Side-chain preferences of a nanobody directed at a DNA primase

A tryptophan, set in a helix and neighboured by methionine, leucine and histidine side chains, is the most distinctive residue of the site considered here. The target is a DNA primase from Hyphomicrobiales, possibly a single domain of it, and the binder is a nanobody. Every structure and outcome below reflects a computed view of the interface, not a laboratory measurement.

Target sequence: MTAPRRIAFQRIAEAAIQHADAIVTRWLPGGKREGSEWCALNPMRADGRKGSFKVNLKSGKWGDFATGDRGGDLIALAAYLHRLDQGEAAKKLADMLGIDAYE

Starting nanobody: QVQLQESGGGLVQPGGSLRLSCAASGFTVDDYLMSWVRQAPGEGREWVSSIAPGSNRTYYADSVKGRFTIARDNVKNTLYLLMDSLKSDDTAVYYCARFDFGPLRRSRNYWGQGTQVTVSS

Computed backbone of the complex, before any changes:
Amino acid sequence: MTAPRRIAFQRIAEAAIQHADAIVTRWLPGGKREGSEWCALNPMRADGRKGSFKVNLKSGKWGDFATGDRGGDLIALAAYLHRLDQGEAAKKLADMLGIDAYE
Amino acid sequence: QVQLQESGGGLVQPGGSLRLSCAASGFTVDDYLMSWVRQAPGEGREWVSSIAPGSNRTYYADSVKGRFTIARDNVKNTLYLLMDSLKSDDTAVYYCARFDFGPLRRSRNYWGQGTQVTVSS
Repeated sequence: MTAPRRIAFQRIAEAAIQHADAIVTRWLPGGKREGSEWCALNPMRADGRKGSFKVNLKSGKWGDFATGDRGGDLIALAAYLHRLDQGEAAKKLADMLGIDAYE
Repeated sequence: QVQLQESGGGLVQPGGSLRLSCAASGFTVDDYLMSWVRQAPGEGREWVSSIAPGSNRTYYADSVKGRFTIARDNVKNTLYLLMDSLKSDDTAVYYCARFDFGPLRRSRNYWGQGTQVTVSS
């Protein structure tokens, strides 16, 4: 019997941020780059205000000023946008990036 | 039908150079994010490099920056990985992949069969 394998959250988040602009512009189409940030409508709400949803393409931190939703990395963003728990989002991101999801 | 076929692997001395090719059929490489991923014996897969659709924007893992160059030839519908300054740590099977960064609920990545690169110590 072996211990449950641990999800490599940090390694996955680091790999995701290396593709941040390719990922984020695909997930949040119709946005605009402002410096290090991608500014877009929040697809999770009906009343989108341009520029209210922002993703920092260097750090992966994101938020919607209008709703207060926010997160610290692209795993959290994937979980938010795709209605997934953090572990499932991380595993799907790892698969999308072609890397092993476990430490 | 989508197919990816890697070639160009082989045995090379440390410090040497190698060019990998990935011939694609059933789709246009310029329309997709194309990637190289490698897997050393007994290890997980490690992303190496990607090139964005419709542009020359490229992405590299820190372990290969400055040594590897990804390129695309739209006339030949072929993806390349130019590897310089090879080290024993670069020994792996190298896979060409077409990644789909769309909805995460289903992965639709396509993978080649891989080509072996061995850097002798």

Residues are numbered sequentially along each chain, not by an antibody scheme. Initially, the binder's CDR3 lays F101 against target H19, A22, I23, M96 and L97, and L104 against target W27, H82, K92, L93 and M96. CDR2 supplies polar contacts to target H19 and D21. Each variant is built on and compared with the current lead, at first the starting nanobody.

In the F101N variant, the binder's predicted hold on the target is essentially unchanged. Asparagine gives up the ring's broad packing, instead hydrogen bonding to the backbone of target A22 and resting against R26. New hydrogen bonds from binder L104 and R105 to target H82 and R83 may compensate. The mutation is not kept.

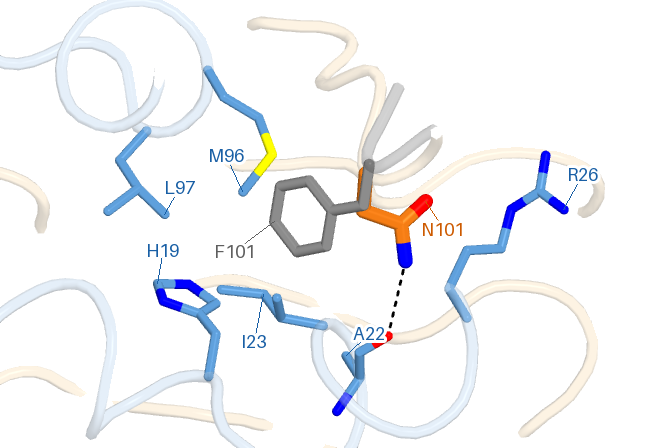
F101N beside target H19, A22, I23, R26, M96 and L97, with the old side chain gray, the new one orange and target residues blue. Throughout, dashed lines are the polar contacts of just the one model drawn; a bond that most other predictions lack is treated as absent in the text.

The mutation R57G is made in CDR2, and the computed outcome is a decline in binding. Arginine forms a salt bridge with target D21, despite lying near the like charge of target R33. Losing that bridge may be the cost, although the variant cannot be placed reliably.

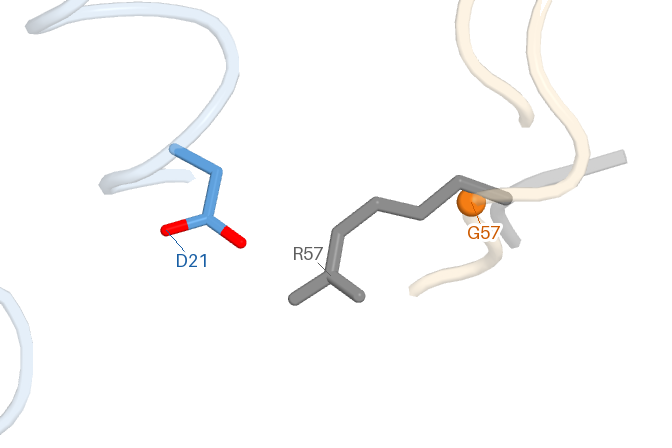
R57G beside target D21.

Should the binder carry F101M, its affinity is expected to hold steady. Methionine, flexible and nonpolar, keeps the contacts with target I23 and M96 and adds R26, while binder R105 reaches target R83 and L84. These gains may offset the packing lost with the ring. The current lead retains F101.

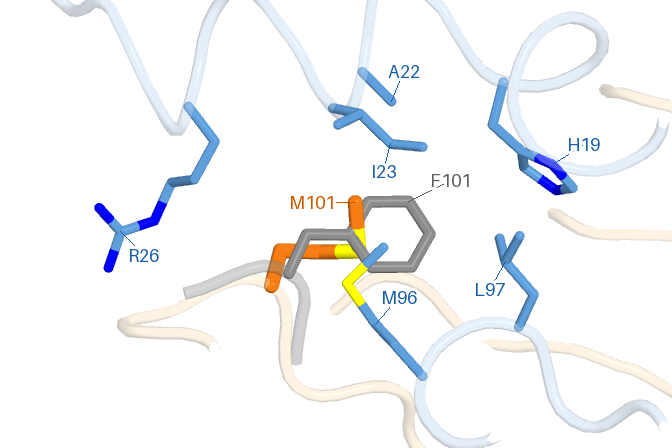
F101M among target H19, A22, I23, R26, M96 and L97.

When the binder is modified through Y59H, its predicted affinity falls sharply. This CDR2 tyrosine lies against target H19 and hydrogen bonds to D21. The shorter histidine may be unable to do both, but its position is uncertain.

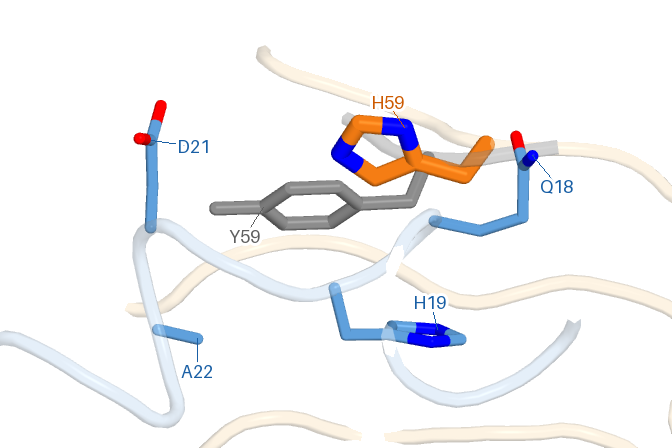
Y59H near target Q18, H19, D21 and A22.

In modelled binding, L33Y leaves the binder on par with the current lead. Leucine in CDR1 only grazes target A22, whereas tyrosine packs against it, and the backbone of binder L104 gains a hydrogen bond to target H82. The added contact brings no evident benefit, and leucine stays.

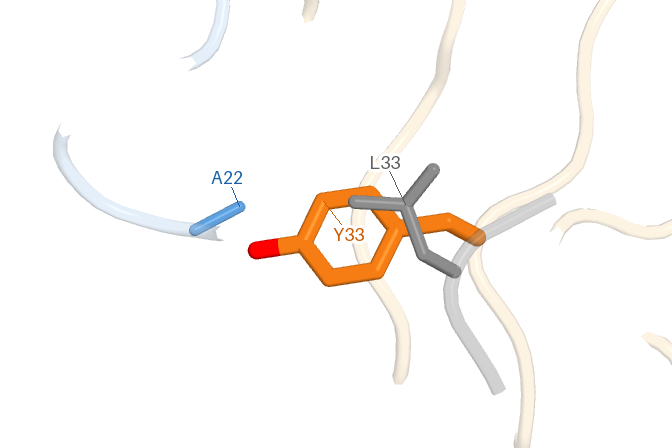
L33Y beside target A22.

According to the predictions, L104W appears to compromise binding. Leucine sits among target W27, H82, K92, L93 and M96, where an indole may be too bulky. No dependable structure confirms such crowding.

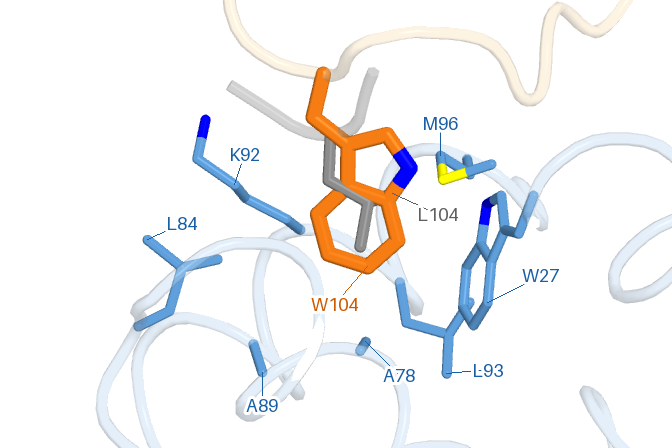
L104W among target W27, A78, L84, A89, K92, L93 and M96.

In the S50R variant, the binder's predicted hold is stronger. Serine in CDR2 offers only a hydrogen bond to target H19. Arginine keeps that bond, packs along the histidine and reaches target D21 to form a salt bridge. Binder R57 loses its own bridge to that aspartate and Y59 its packing on the histidine, while the L104 backbone bonds to target H82. One long side chain serving both polar residues seems the better arrangement, and this variant becomes the current lead.

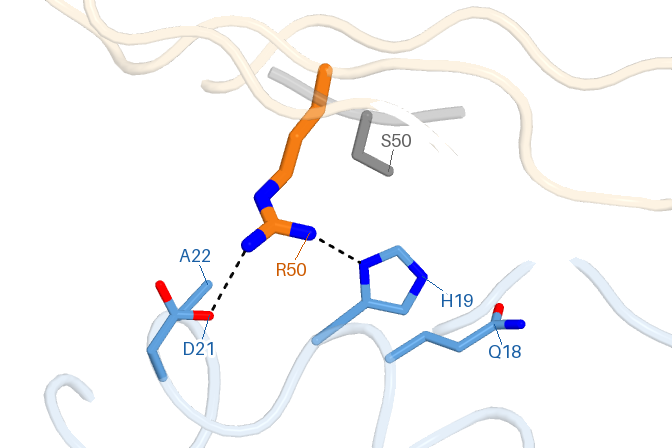
S50R near target Q18, H19, D21 and A22.

The mutations R50L+G102W+N109Y are made together, and the computed outcome is a steep decline. Leucine cannot reproduce the arginine's polar contacts with target H19 and D21. Tryptophan replaces a glycine whose backbone bonds to target W27, and tyrosine an asparagine that bonds to the backbone of target D95 and M96. The variant has no well-defined placement, and the loss cannot be assigned to any one mutation.

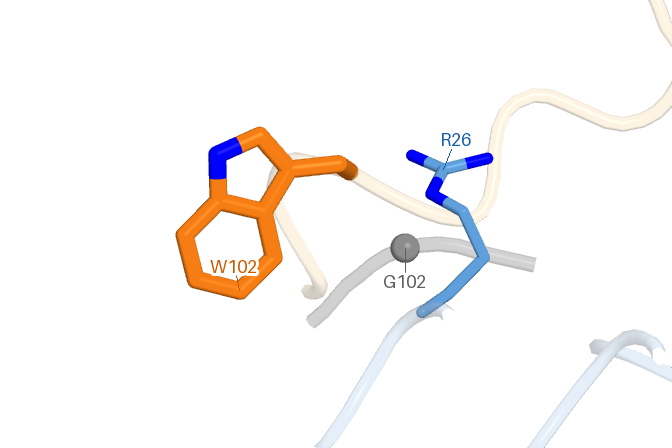
G102W beside target R26, with the variant laid onto the earlier design's pose.

Should the binder carry D100N+F101I+L104H, its affinity is expected to fall greatly. D100 has only marginal contact in the current lead, but F101 and L104 together cover the nonpolar surface around target M96. Reshaping one and making the other polar plausibly disrupts that cover, though the geometry is unresolved and the effects are inseparable.

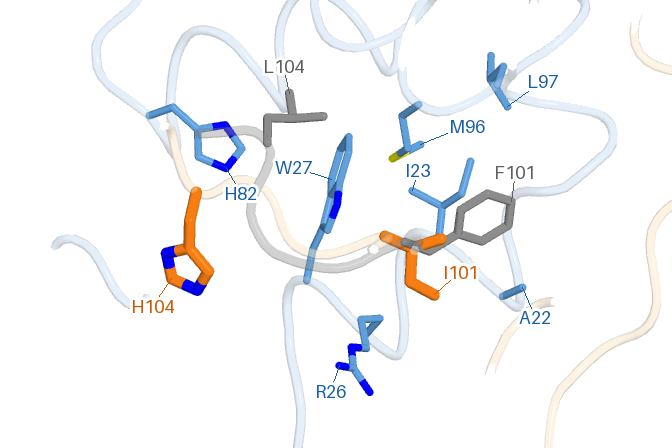
F101I+L104H among target A22, I23, R26, W27, H82, M96 and L97.

Through F99L the binder's CDR3 is modified, and its predicted affinity rises. Phenylalanine packs against target L97, whereas leucine merely brushes M96 and L97. The contacts do not explain the gain, although a smaller side chain might let the loop settle more easily. F99L joins S50R in the current lead.

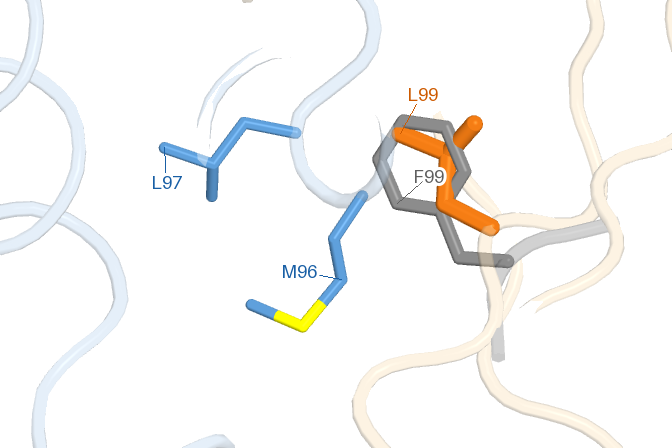
F99L beside target M96 and L97.

In modelled binding, F101W makes the binder far inferior to the current lead. Tryptophan keeps the phenylalanine's packing partners and adds hydrogen bonds involving target R26, W27 and M96. However, binder R50 loses its salt bridge to target D21, and both it and binder W47 lose contacts with target Q18. The larger ring may gain locally at the expense of the neighbouring polar patch.

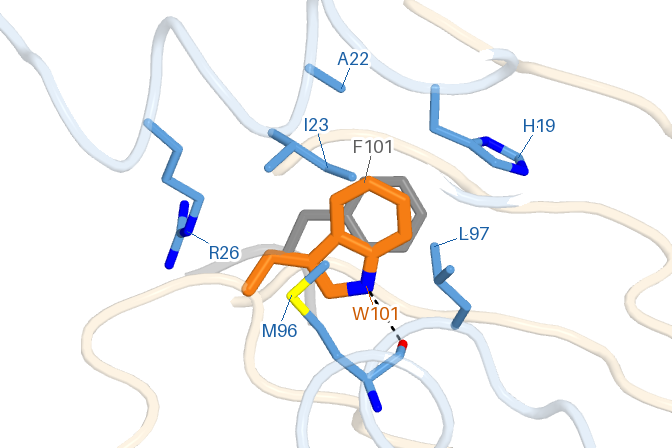
F101W among target H19, A22, I23, R26, M96 and L97.

By computation, L33Y+D100Y+R105S appears to be neutral. Binder Y33 gains packing against target A22 and R26, while the salt bridge from D100 to target R26 and the hydrogen bond from R105 to target H82 disappear. Binder F101 also loses contact with target M96 and L97. Gains and losses may cancel, and the set is not carried forward.

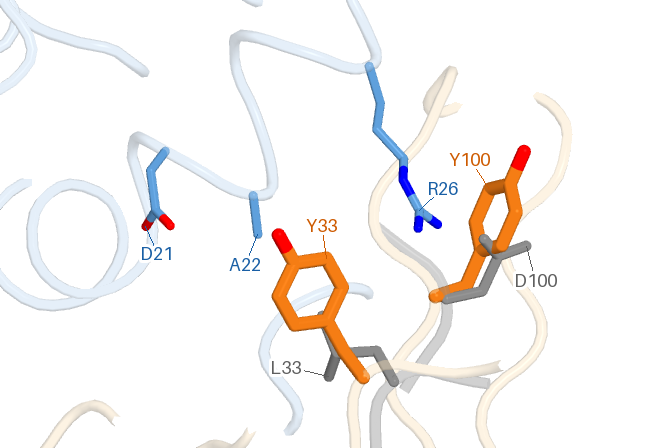
L33Y+D100Y near target D21, A22 and R26.

In the D100L variant, the predicted hold is much weaker, and no trustworthy complex emerges. Leucine cannot pair with target R26 as aspartate does. Yet the preceding variant loses the same bridge without penalty, so either its other mutations compensate or leucine is unsuitable for a further reason.

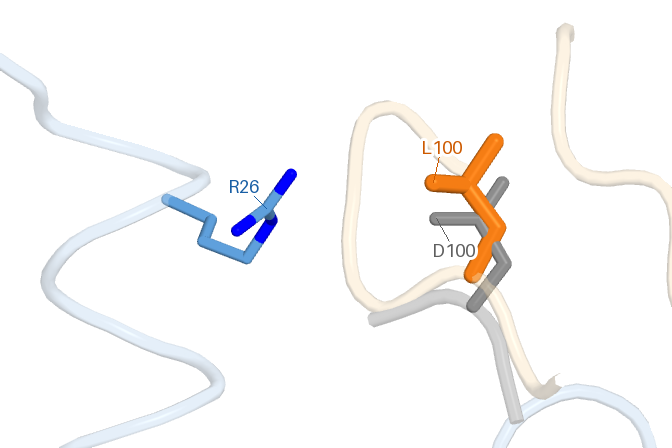
D100L beside target R26.

The charge reversal R105D is made, and computed binding shows no real change. Arginine hydrogen bonds to the backbone of target H82, which aspartate scarcely reaches. That bond seems dispensable, although the current lead keeps R105.

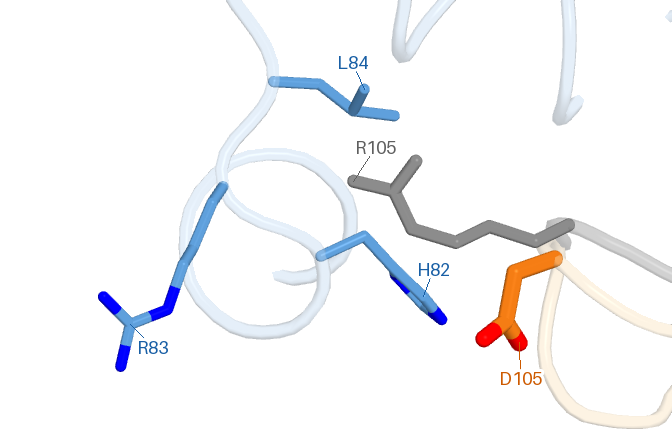
R105D near target H82, R83 and L84.

Should the binder carry F101Q, its affinity is expected to drop steeply. A polar amide replaces the ring lying against target I23, M96 and L97, and the binding mode becomes uncertain. Polarity alone is an incomplete explanation, since asparagine is tolerated here in the starting design. The current lead may depend more on the ring.

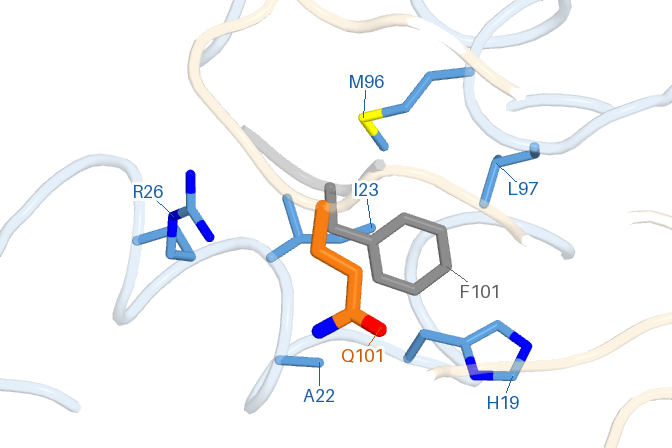
F101Q among target H19, A22, I23, R26, M96 and L97.

When the binder is modified through L104Y+S107M+N109R, its predicted affinity rises markedly. The pose shifts, and M107, replacing a serine with little contact, takes over most of the surface that L104 covered: target W27, H82, K92 and M96. Y104 retains just the backbone hydrogen bond to target H82. R109 still bonds to the backbone of target D95, and adds a salt bridge to it and packing against D95 and M96.

Elsewhere, CDR1 gains contacts with target H19 and R26, while binder W47 leaves target Q18 and H19. A flexible nonpolar side chain and a complementary charge plausibly suit this surface, but no single mutation can be credited. All three pass into the current lead.

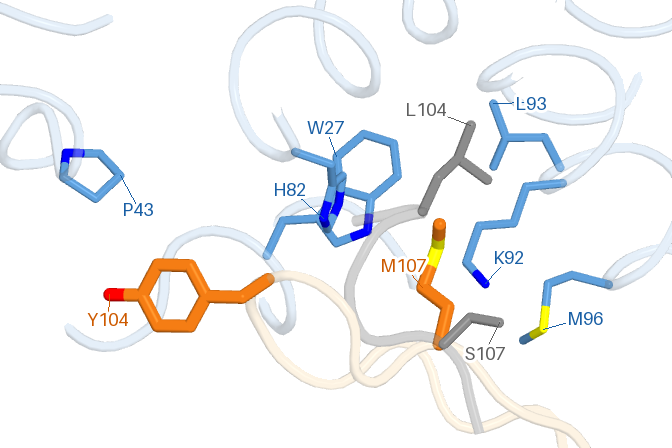
L104Y+S107M among target W27, P43, H82, K92, L93 and M96, with the old binder laid onto the new pose.

In modelled binding, the reversion L99F makes the binder far inferior to the current lead. Leucine only skims target M96, so there is little direct contact to lose. The phenylalanine variant cannot be positioned with confidence, but the result agrees with the earlier preference for leucine and suggests limited room.

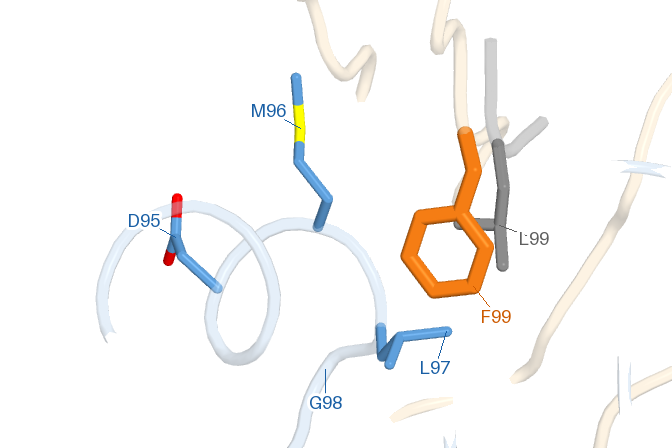
L99F near target D95, M96, L97 and G98.

According to the predictions, L33F appears to compromise binding severely. Leucine now packs against target H19 and A22. Tyrosine is tolerated here in the earlier pose, so the shift may have removed the space for a ring, an inference with no reliable structure to check it.

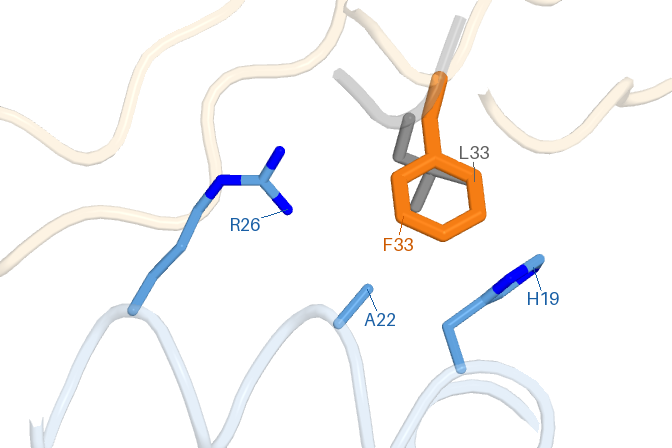
L33F beside target H19, A22 and R26.

In the P103W variant, the binder's predicted hold is much weaker. Proline hardly meets target R26, whereas tryptophan packs against target P43 and L81, and binder L99 gains packing on target M96. These added contacts do not account for the decline; proline may matter for the shape of CDR3.

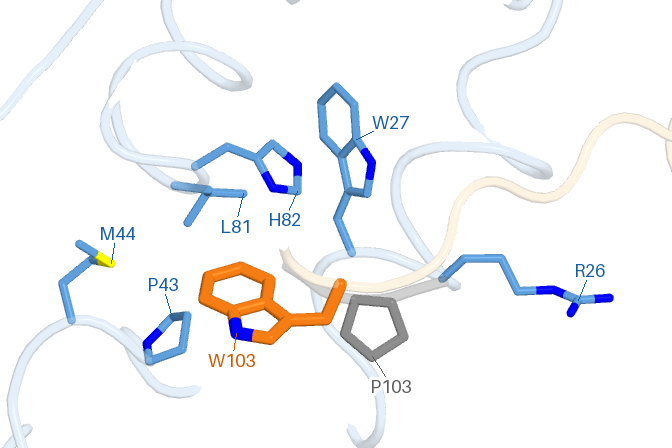
P103W among target R26, W27, P43, M44, L81 and H82.

The best design overall carries S50R+F99L+L104Y+S107M+N109R. It is predicted to bind far better than the starting nanobody, and its interface is modelled with confidence.

Final sequence: QVQLQESGGGLVQPGGSLRLSCAASGFTVDDYLMSWVRQAPGEGREWVSRIAPGSNRTYYADSVKGRFTIARDNVKNTLYLLMDSLKSDDTAVYYCARLDFGPYRRMRRYWGQGTQVTVSS

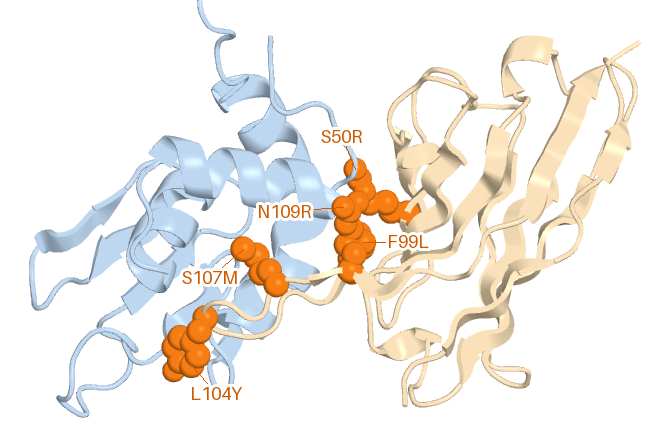
The whole final complex, with the target pale blue, the binder pale orange and side chains that differ from the start as orange spheres.

The predictions favor a binder that covers the nonpolar surface around target M96 and flanks it with polar contacts. In the best design, F101 lies against target I23 and M96, and M107, accompanied by Y104, against target W27, H82, K92 and M96. Long, basic side chains suit the flanks: R109 pairs with target D95, and R50 now hydrogen bonds to target H19 and the backbone of L97. Tyrosine is favored at binder position 59, beside target Q18 and H19, and leucine at positions 33 and 99.

The predictions disfavor phenylalanine at binder positions 33 and 99 in the final pose, and tryptophan at 101, 103 or 104 in the designs where it is tried. They also argue against glycine at 57, histidine at 59, leucine at 100 and glutamine at 101, whereas position 105 appears permissive. Bulk added merely to gain contacts is best avoided, since a larger side chain can touch more of this target while predicted binding stays level or falls.